# Nanobody replacements against an Algoriphagus GCN5-related N-acetyl-transferase

Target sequence: MFYDLLYRPRKSRFEIEVEDHVYAYIYFRKNEDRFELFFTFVPEEFRGKGIGEDLVLKTLDFIKKSGWQEIATCPFILAIKSKVARSHPRRSNRQFQSV

Starting nanobody: QVQLQESGGGSVQAGGSLTLSCAASGYTSSNYVRGWFRQAPGKENEGVAAIESITGDTTYADSVKGRFTISRDNAKDTVYLRMNSLKPEDTAIYYCASVDLDKDFDPSDNYWGQGTQVTVSS

Predicted structure:
């Protein structure tokens, strides 16, 4: 995914332009200390291609690097956060897991 | 065939309580995030509460924190939203949504219920 993240505070959203004039986006409310990320949209013709995950990860990274906090109320964003936390453990002892 | 069915909506006076249920059928993954969106007339769809199946971790919108409680019963494959101290601004259609963590994620491809109306009179 090689889309640039765009921050649109006047539209209260983060977006990527997936095609000329076609956007995937996350709506937010900005409170005095955090972004509340409450809705995610990916255009129908761009679904199933990892675009939503890319958008969410770039948005979370932008907010972190800007020094702001976030809270996600959108289940899709929470699912992405959970998947990343489980998929990339930093511990070296995976070879000793028994099943 | 995956289906989500909401129930428990209705009309209530301000300060009242309702509990919504979201029963899933045909859902094969035990690894999910499930939650509630709501849409009031003339407003965008907004997430209000969510729960992760494995950890039980919950998240709430600021507008409902302290008043709404999300919970789950994995044996029944059902998620609940207990809504206390209801306000007229909570009036909306409430939708259950489920994200399968074992599949590719796309918000337009999430499983969605049909919605249940909640009306709070002042």
């Amino acid at each position: 995914m090689f889309y640039d993240l765009l921050y649109r505070p006047r539209k209260s959203r983060f977006e990527i332009e997936v095609e000329d004039h076609v956007y995937a986006y996350i709506y937010f409310r900005k409170n005095e200390d955090r972004f509340e990320l409450f809705f995610t949209f990916v255009p129908e013709e761009f679904r199933g291609k990892g675009i939503g995950e890319d958008l969410v990860l770039k948005t979370l990274d932008f907010i972190k690097k800007s020094g702001w906090q976030e809270i996600a109320t959108c289940p899709f964003i929470l699912a992405i956060k959970s998947k990343v936390a489980r998929s990339h453990p930093r511990r070296s002892n995976r070879q000793f897991q028994s099943v | 065939q995956v289906q989500l069915q909401e129930s428990g909506g209705g009309s209530v006076q301000a300060g009242g309580s309702l509990t919504l249920s979201c029963a899933a059928s045909g859902y094969t993954s035990s690894n999910y995030v499930r939650g509630w969106f709501r849409q009031a007339p003339g407003k965008e769809n907004e997430g209000v509460a969510a729960i992760e199946s494995i950890t039980g971790d919950t998240t709430y919108a600021d507008s409902v924190k302290g008043r709404f409680t999300i919970s789950r019963d994995n044996a029944k494959d059902t998620v609940y939203l207990r809504m206390n101290s209801l306000k007229p601004e909570d009036t909306a259609i409430y939708y259950c949504a489920s994200v399968d963590l074992d599949k590719d994620f796309d918000p337009s491809d999430n499983y969605w219920g049909q919605g249940t109306q909640v009306t709070v009179s002042s």

The site on the acetyl-transferase spanned strands around Phe38 and Phe39, a loop bearing Arg47 and Gly48, and a helical face from Pro75 to Arg86. The nanobody's framework met the strands, CDR3 reached the loop, and all three CDRs touched the helix.

All structures and binding outcomes here were computed predictions, not measurements. Each mutant was built on and compared with the template, the best design up to that point. Numbering is sequential along each chain, and residues below are the nanobody's unless marked as the target's.

## His59, Pro101 and Trp109

When histidine in place of Thr59, proline in place of Leu101 and tryptophan in place of Asp109 were modeled, the complex was greatly destabilized. Thr59 had rested on target Ile71 and Thr73, and Leu101 on target Ala79. No reliable pose emerged, though proline may have distorted CDR3.

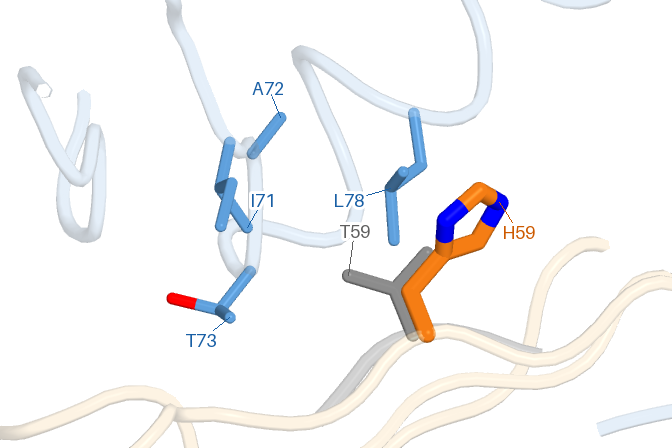
Histidine in place of Thr59 near target Ile71 and Thr73, with the old side chain gray, the new orange and the target blue. Here and below, any dashes link polar atoms that lie close in one sampled model; a bond that most other predictions lack is treated as absent in the text.

## Ile35 and Ser106

With isoleucine in place of Gly35 and serine in place of Asp106, predicted affinity declined steeply. Gly35 had grazed target Pro75, while Asp106 lay against target Arg47 and hydrogen-bonded to the target's Gly48 backbone. Serine may have fallen short, but the pose was uncertain.

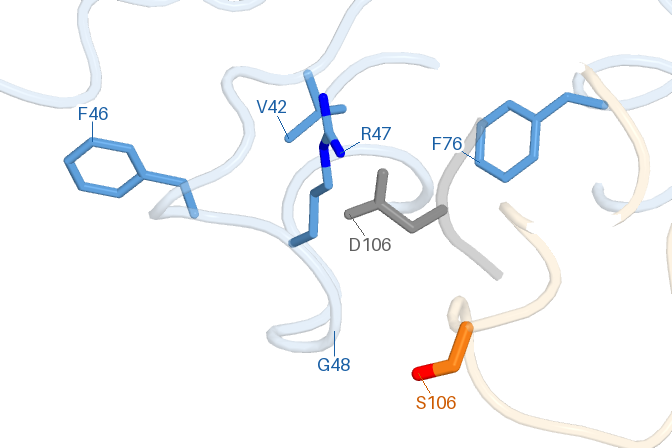
Serine in place of Asp106, overlaid on the template's pose, near target Arg47 and Gly48.

## Tyr105, Thr108 and Thr110

Modeled binding moved far downward after tyrosine in place of Phe105 and threonine in place of both Ser108 and Asn110. Phe105 had nestled among target Phe76, Ala79, Ile80 and Lys83, largely greasy surroundings that might resist a hydroxyl. Ser108 had hydrogen-bonded to target Arg47. The mutant could not be placed confidently.

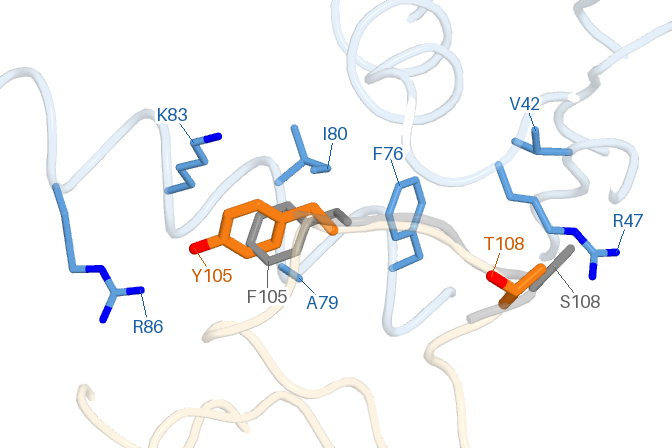
Tyrosine in place of Phe105 and threonine in place of Ser108, near target Arg47, Phe76 and Ile80.

## Tyr35, Ser52 and His109

Tyrosine in place of Gly35, serine in place of Glu52 and histidine in place of Asp109 severely destabilized the modeled complex, leaving no dependable pose. Glu52 had bonded to target Ser82 and Arg86. Tyrosine, like isoleucine before it, may have crowded target Pro75.

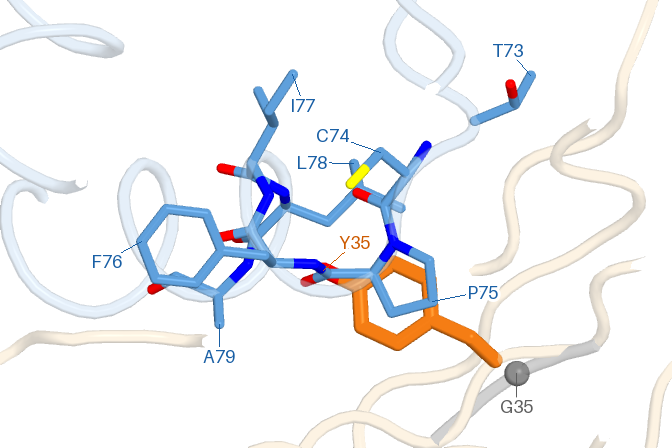
Tyrosine in place of Gly35, overlaid on the template's pose, near target Pro75.

## Ile101, Glu103 and Ser109

Predicted affinity fell sharply with isoleucine in place of Leu101, glutamate in place of Lys103 and serine in place of Asp109. Leu101 had touched target Ala79, Lys103 only brushed target Lys83, and Asp109 had no stable partner. These sparse contacts did not explain why the pose became uncertain.

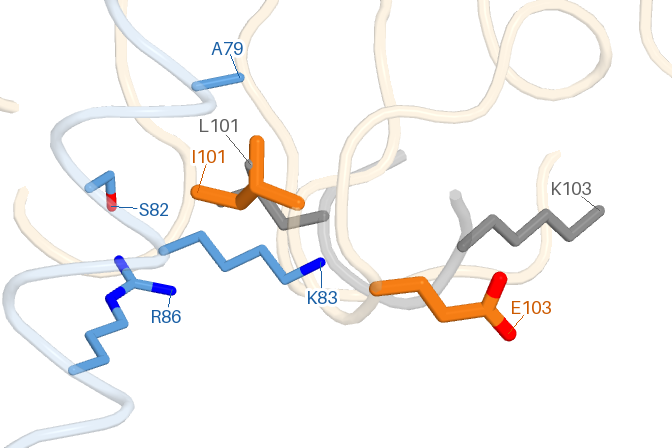
Isoleucine in place of Leu101 and glutamate in place of Lys103, overlaid on the template's pose, near target Ala79 and Lys83.

## Ile50 and Ala107

Per the model, isoleucine in place of Ala50 and alanine in place of Pro107 sent binding far downward. Ala50 had sat against target Pro75, and Pro107 against target Thr40, Val42 and Phe76. Crowding at the former or lost packing at the latter could account for the unresolved pose.

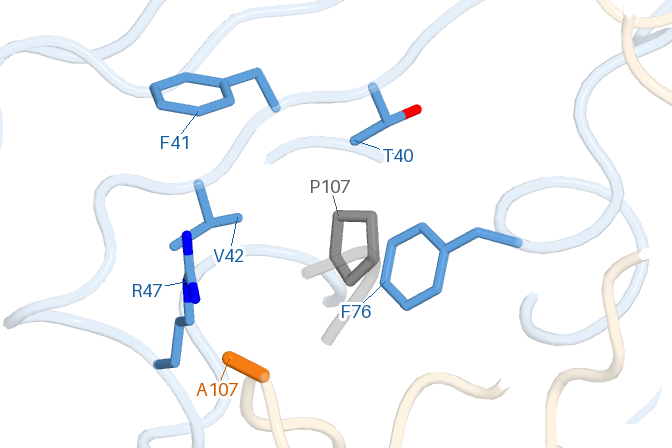
Alanine in place of Pro107, overlaid on the template's pose, near target Thr40, Val42 and Phe76.

## Tyr31 and Met101

When tyrosine in place of Asn31 and methionine in place of Leu101 were modeled, the complex was stabilized. Tyrosine kept the hydrogen bond to target Arg86 and added packing against it. Flexible methionine reached beyond target Ala79 to Ser82 and Lys83.

Thr59 traded its packing for a hydrogen bond to the target's Ala72 backbone, and Glu52 lost its bond to target Ser82. Broader coverage of the helix probably outweighed the losses. This mutant became the template.

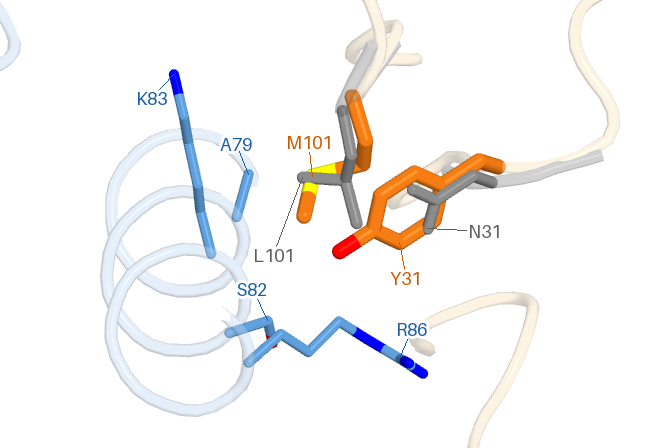
Methionine in place of Leu101 and tyrosine in place of Asn31, near target Ala79, Ser82, Lys83 and Arg86.

## Phe101, Glu106 and Ser109

With phenylalanine in place of Met101, glutamate in place of Asp106 and serine in place of Asp109, predicted affinity dropped heavily. A rigid ring might not follow the helix as methionine had, and glutamate's extra length might disturb the bond to target Gly48. No trustworthy pose was available to tell.

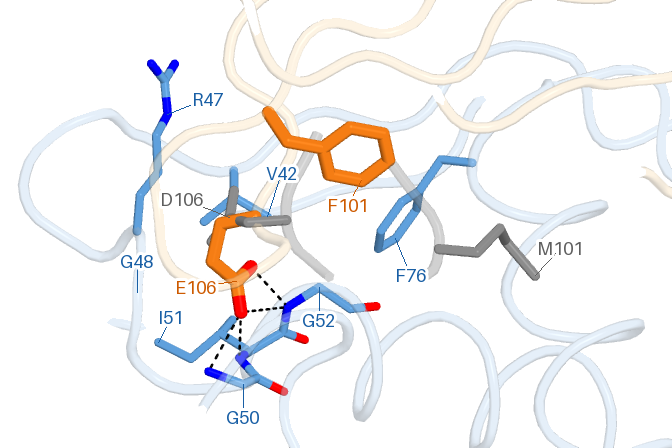
Glutamate in place of Asp106 and phenylalanine in place of Met101, with target Arg47, Gly48 and Phe76.

## Trp105 and Glu106

Computed binding moved well downward after tryptophan in place of Phe105 and glutamate in place of Asp106. The new contacts were uncertain, but tryptophan may have been too large for the patch formed by target Ala79, Ile80 and Lys83.

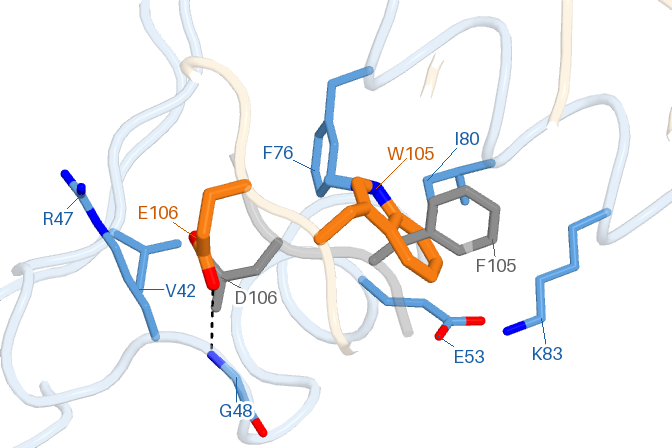
Tryptophan in place of Phe105 and glutamate in place of Asp106, near target Gly48, Ile80 and Lys83.

## Lys54, Phe101 and Gly105

Lysine in place of Ile54, phenylalanine in place of Met101 and glycine in place of Phe105 strongly destabilized the modeled complex, which had no convincing pose. Lysine brought positive charge where Ile54 had leaned on target Arg86, and glycine removed the ring that had covered target Ile80.

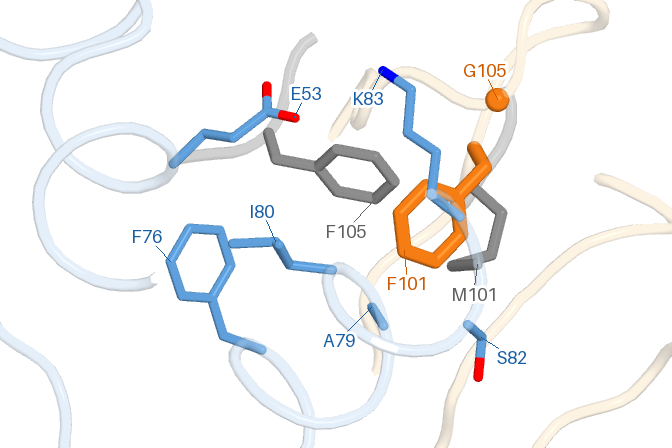
Phenylalanine in place of Met101 and glycine in place of Phe105, overlaid on the template's pose, near target Ala79, Ile80 and Lys83.

## Glu54 and Ala105

Predicted affinity declined greatly with glutamate in place of Ile54 and alanine in place of Phe105. Glutamate could in principle pair with target Arg86, but no firm pose supported that. Alanine probably could not replace the ring's packing on the helix.

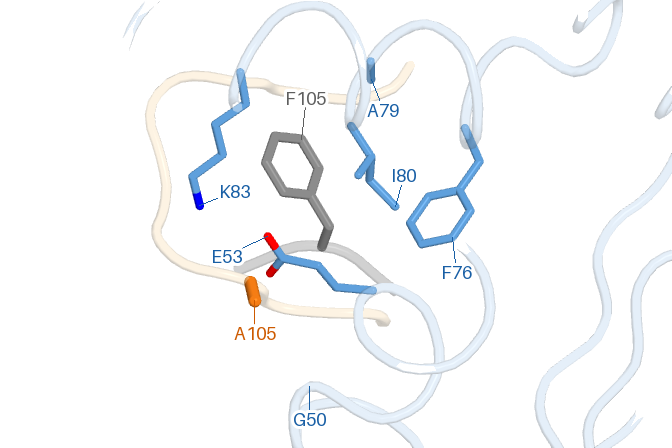
Alanine in place of Phe105, overlaid on the template's pose, near target Ala79, Ile80 and Lys83.

## Asn31 and Glu106

In the model, asparagine in place of Tyr31 and glutamate in place of Asp106 moved binding downward. The restored asparagine kept neither of tyrosine's contacts with target Arg86. Glutamate lay against target Arg47 and Gly48 without aspartate's hydrogen bond, and Ala50 left target Pro75. Since a pose survived, Glu106 alone probably did not explain the earlier, larger declines.

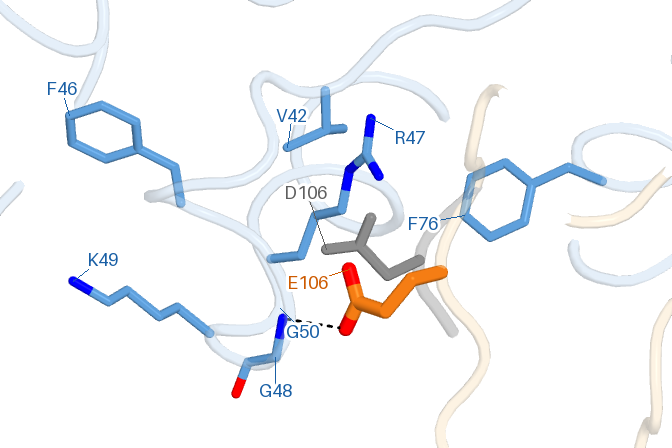
Glutamate in place of Asp106, near target Arg47 and Gly48.

## Leu54 and Asn106

When leucine in place of Ile54 and asparagine in place of Asp106 were modeled, the complex was severely destabilized and its pose unclear. Both replacements preserved size, but asparagine removed a negative charge near target Arg47, and leucine changed the branching beside target Arg86. Either might have mattered.

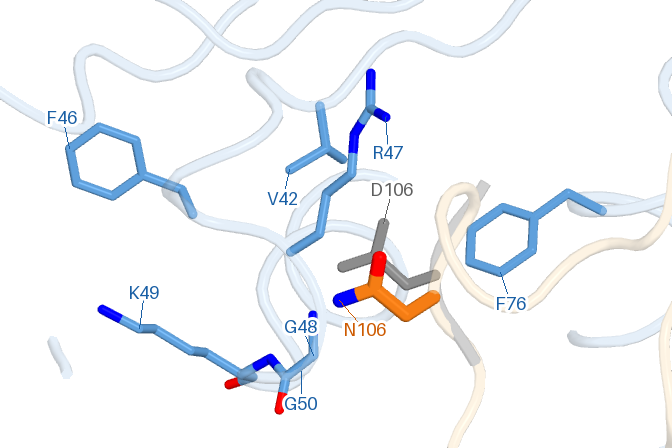
Asparagine in place of Asp106, near target Arg47 and Gly48.

## Val50, Tyr52 and Tyr105

With valine in place of Ala50, tyrosine in place of Glu52 and tyrosine in place of Phe105, predicted affinity fell steeply. All three added bulk facing the helix, and Tyr52 could not form glutamate's salt bridge with target Arg86. Without a credible pose, crowding remained a guess.

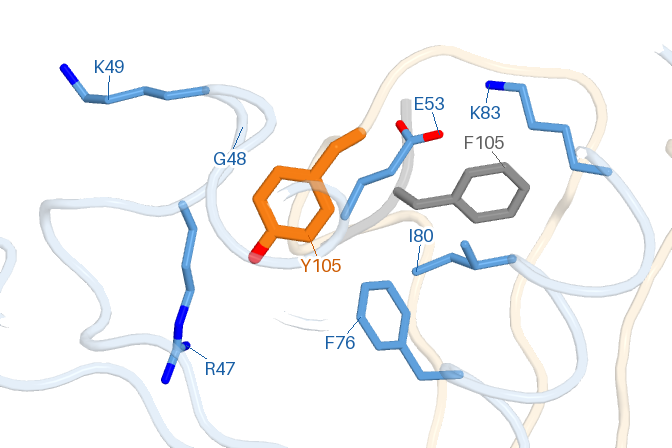
Tyrosine in place of Phe105, overlaid on the template's pose, near target Phe76, Ile80 and Lys83.

## Asp59 and His106

Modeled binding moved far downward after aspartate in place of Thr59 and histidine in place of Asp106. The old residues had hydrogen-bonded to the target backbone at Ala72 and Gly48, respectively. Both bonds may have suffered, though the mutant's placement was unreliable.

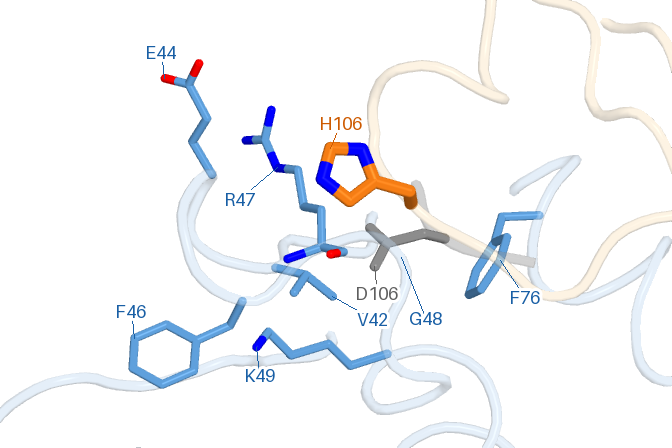
Histidine in place of Asp106, overlaid on the template's pose, near target Arg47 and Gly48.

## Val97 and Glu107

Valine in place of Ala97 and glutamate in place of Pro107 stabilized the modeled complex. Position 97 made no lasting target contact either way. Proline had been touching only target Phe76, whereas glutamate also reached target Val42 and Arg47, plausibly helped by the arginine's opposite charge.

Val99 gained packing on target Phe76 and Met101 a backbone hydrogen bond to target Lys83, while Glu52 lost its salt bridge. Both replacements entered the template.

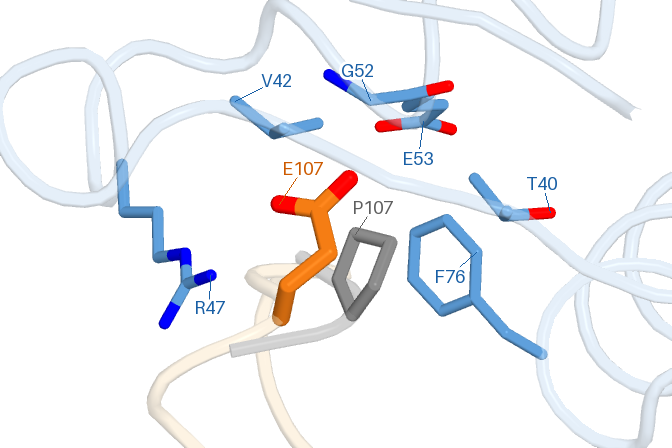
Glutamate in place of Pro107, near target Val42, Arg47 and Phe76.

## Ile33, Asp52 and Ile101

Predicted affinity improved with isoleucine in place of Val33, aspartate in place of Glu52 and isoleucine in place of Met101. Ile33 covered the same target residues, Pro75, Leu78 and Ala79, perhaps more snugly. Position 52 still only skimmed target Ser82. Ile101 kept target Ala79, gave up target Ser82 and Lys83, and shifted its backbone hydrogen bond to target Arg86.

Tyr31 lost its contacts with that arginine, while Thr59 regained target Ile71 and Glu107 reached target Gly52. These exchanges singled out no cause, but isoleucine at 101, earlier part of a steep predicted decline, was tolerated in this setting. All three replacements were kept.

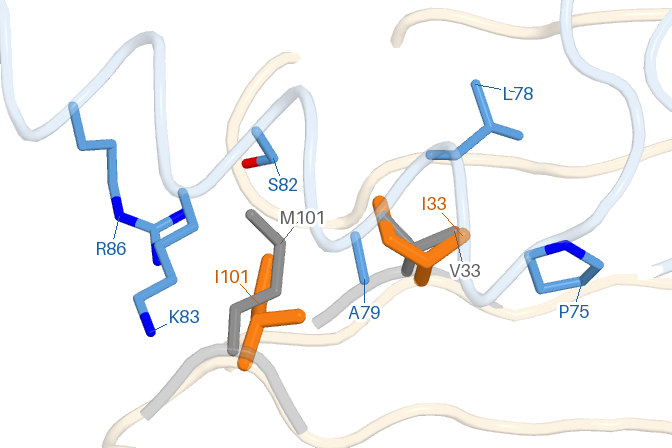
Isoleucine in place of both Met101 and Val33, near target Pro75, Leu78, Ala79 and Arg86.

## The final design and the target's preferences

The last mutant was the best overall, with a confidently modeled interface and far better predicted binding than the start. It carried Tyr31, Ile33, Asp52, Val97, Ile101 and Glu107.

Final nanobody: QVQLQESGGGSVQAGGSLTLSCAASGYTSSYYIRGWFRQAPGKENEGVAAIDSITGDTTYADSVKGRFTISRDNAKDTVYLRMNSLKPEDTAIYYCVSVDIDKDFDESDNYWGQGTQVTVSS

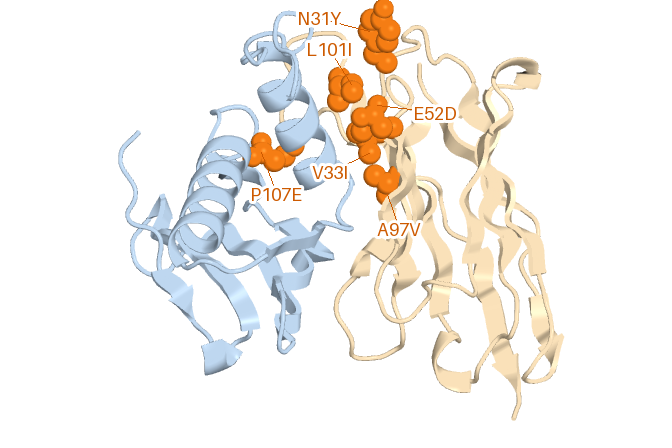
The final complex, with the target pale blue, the nanobody pale orange and side chains differing from the start as orange spheres.

The predictions favored hydrophobic cover for the target helix: aliphatic residues at 33, 99 and 101 around target Ala79, Phe105 against target Phe76 and Ile80, and Ile54 beside target Arg86. At the target loop they favored acidic Asp106 and Glu107, the latter hydrogen-bonding to the backbone of target Gly48 and Gly52.

The unchanged framework supplied the rest. Phe37 packed on target Phe39 and Pro75, Gly47 paired with the target's Phe38 backbone, and Glu46 and Asp62 formed salt bridges with target Arg29 and Arg34.

The predictions argued against enlarging Gly35 or Ala50 and against replacing Ile54, Thr59, Phe105, Asp106 or Asp109. Because every mutant combined replacements, none of these preferences was established for a single residue.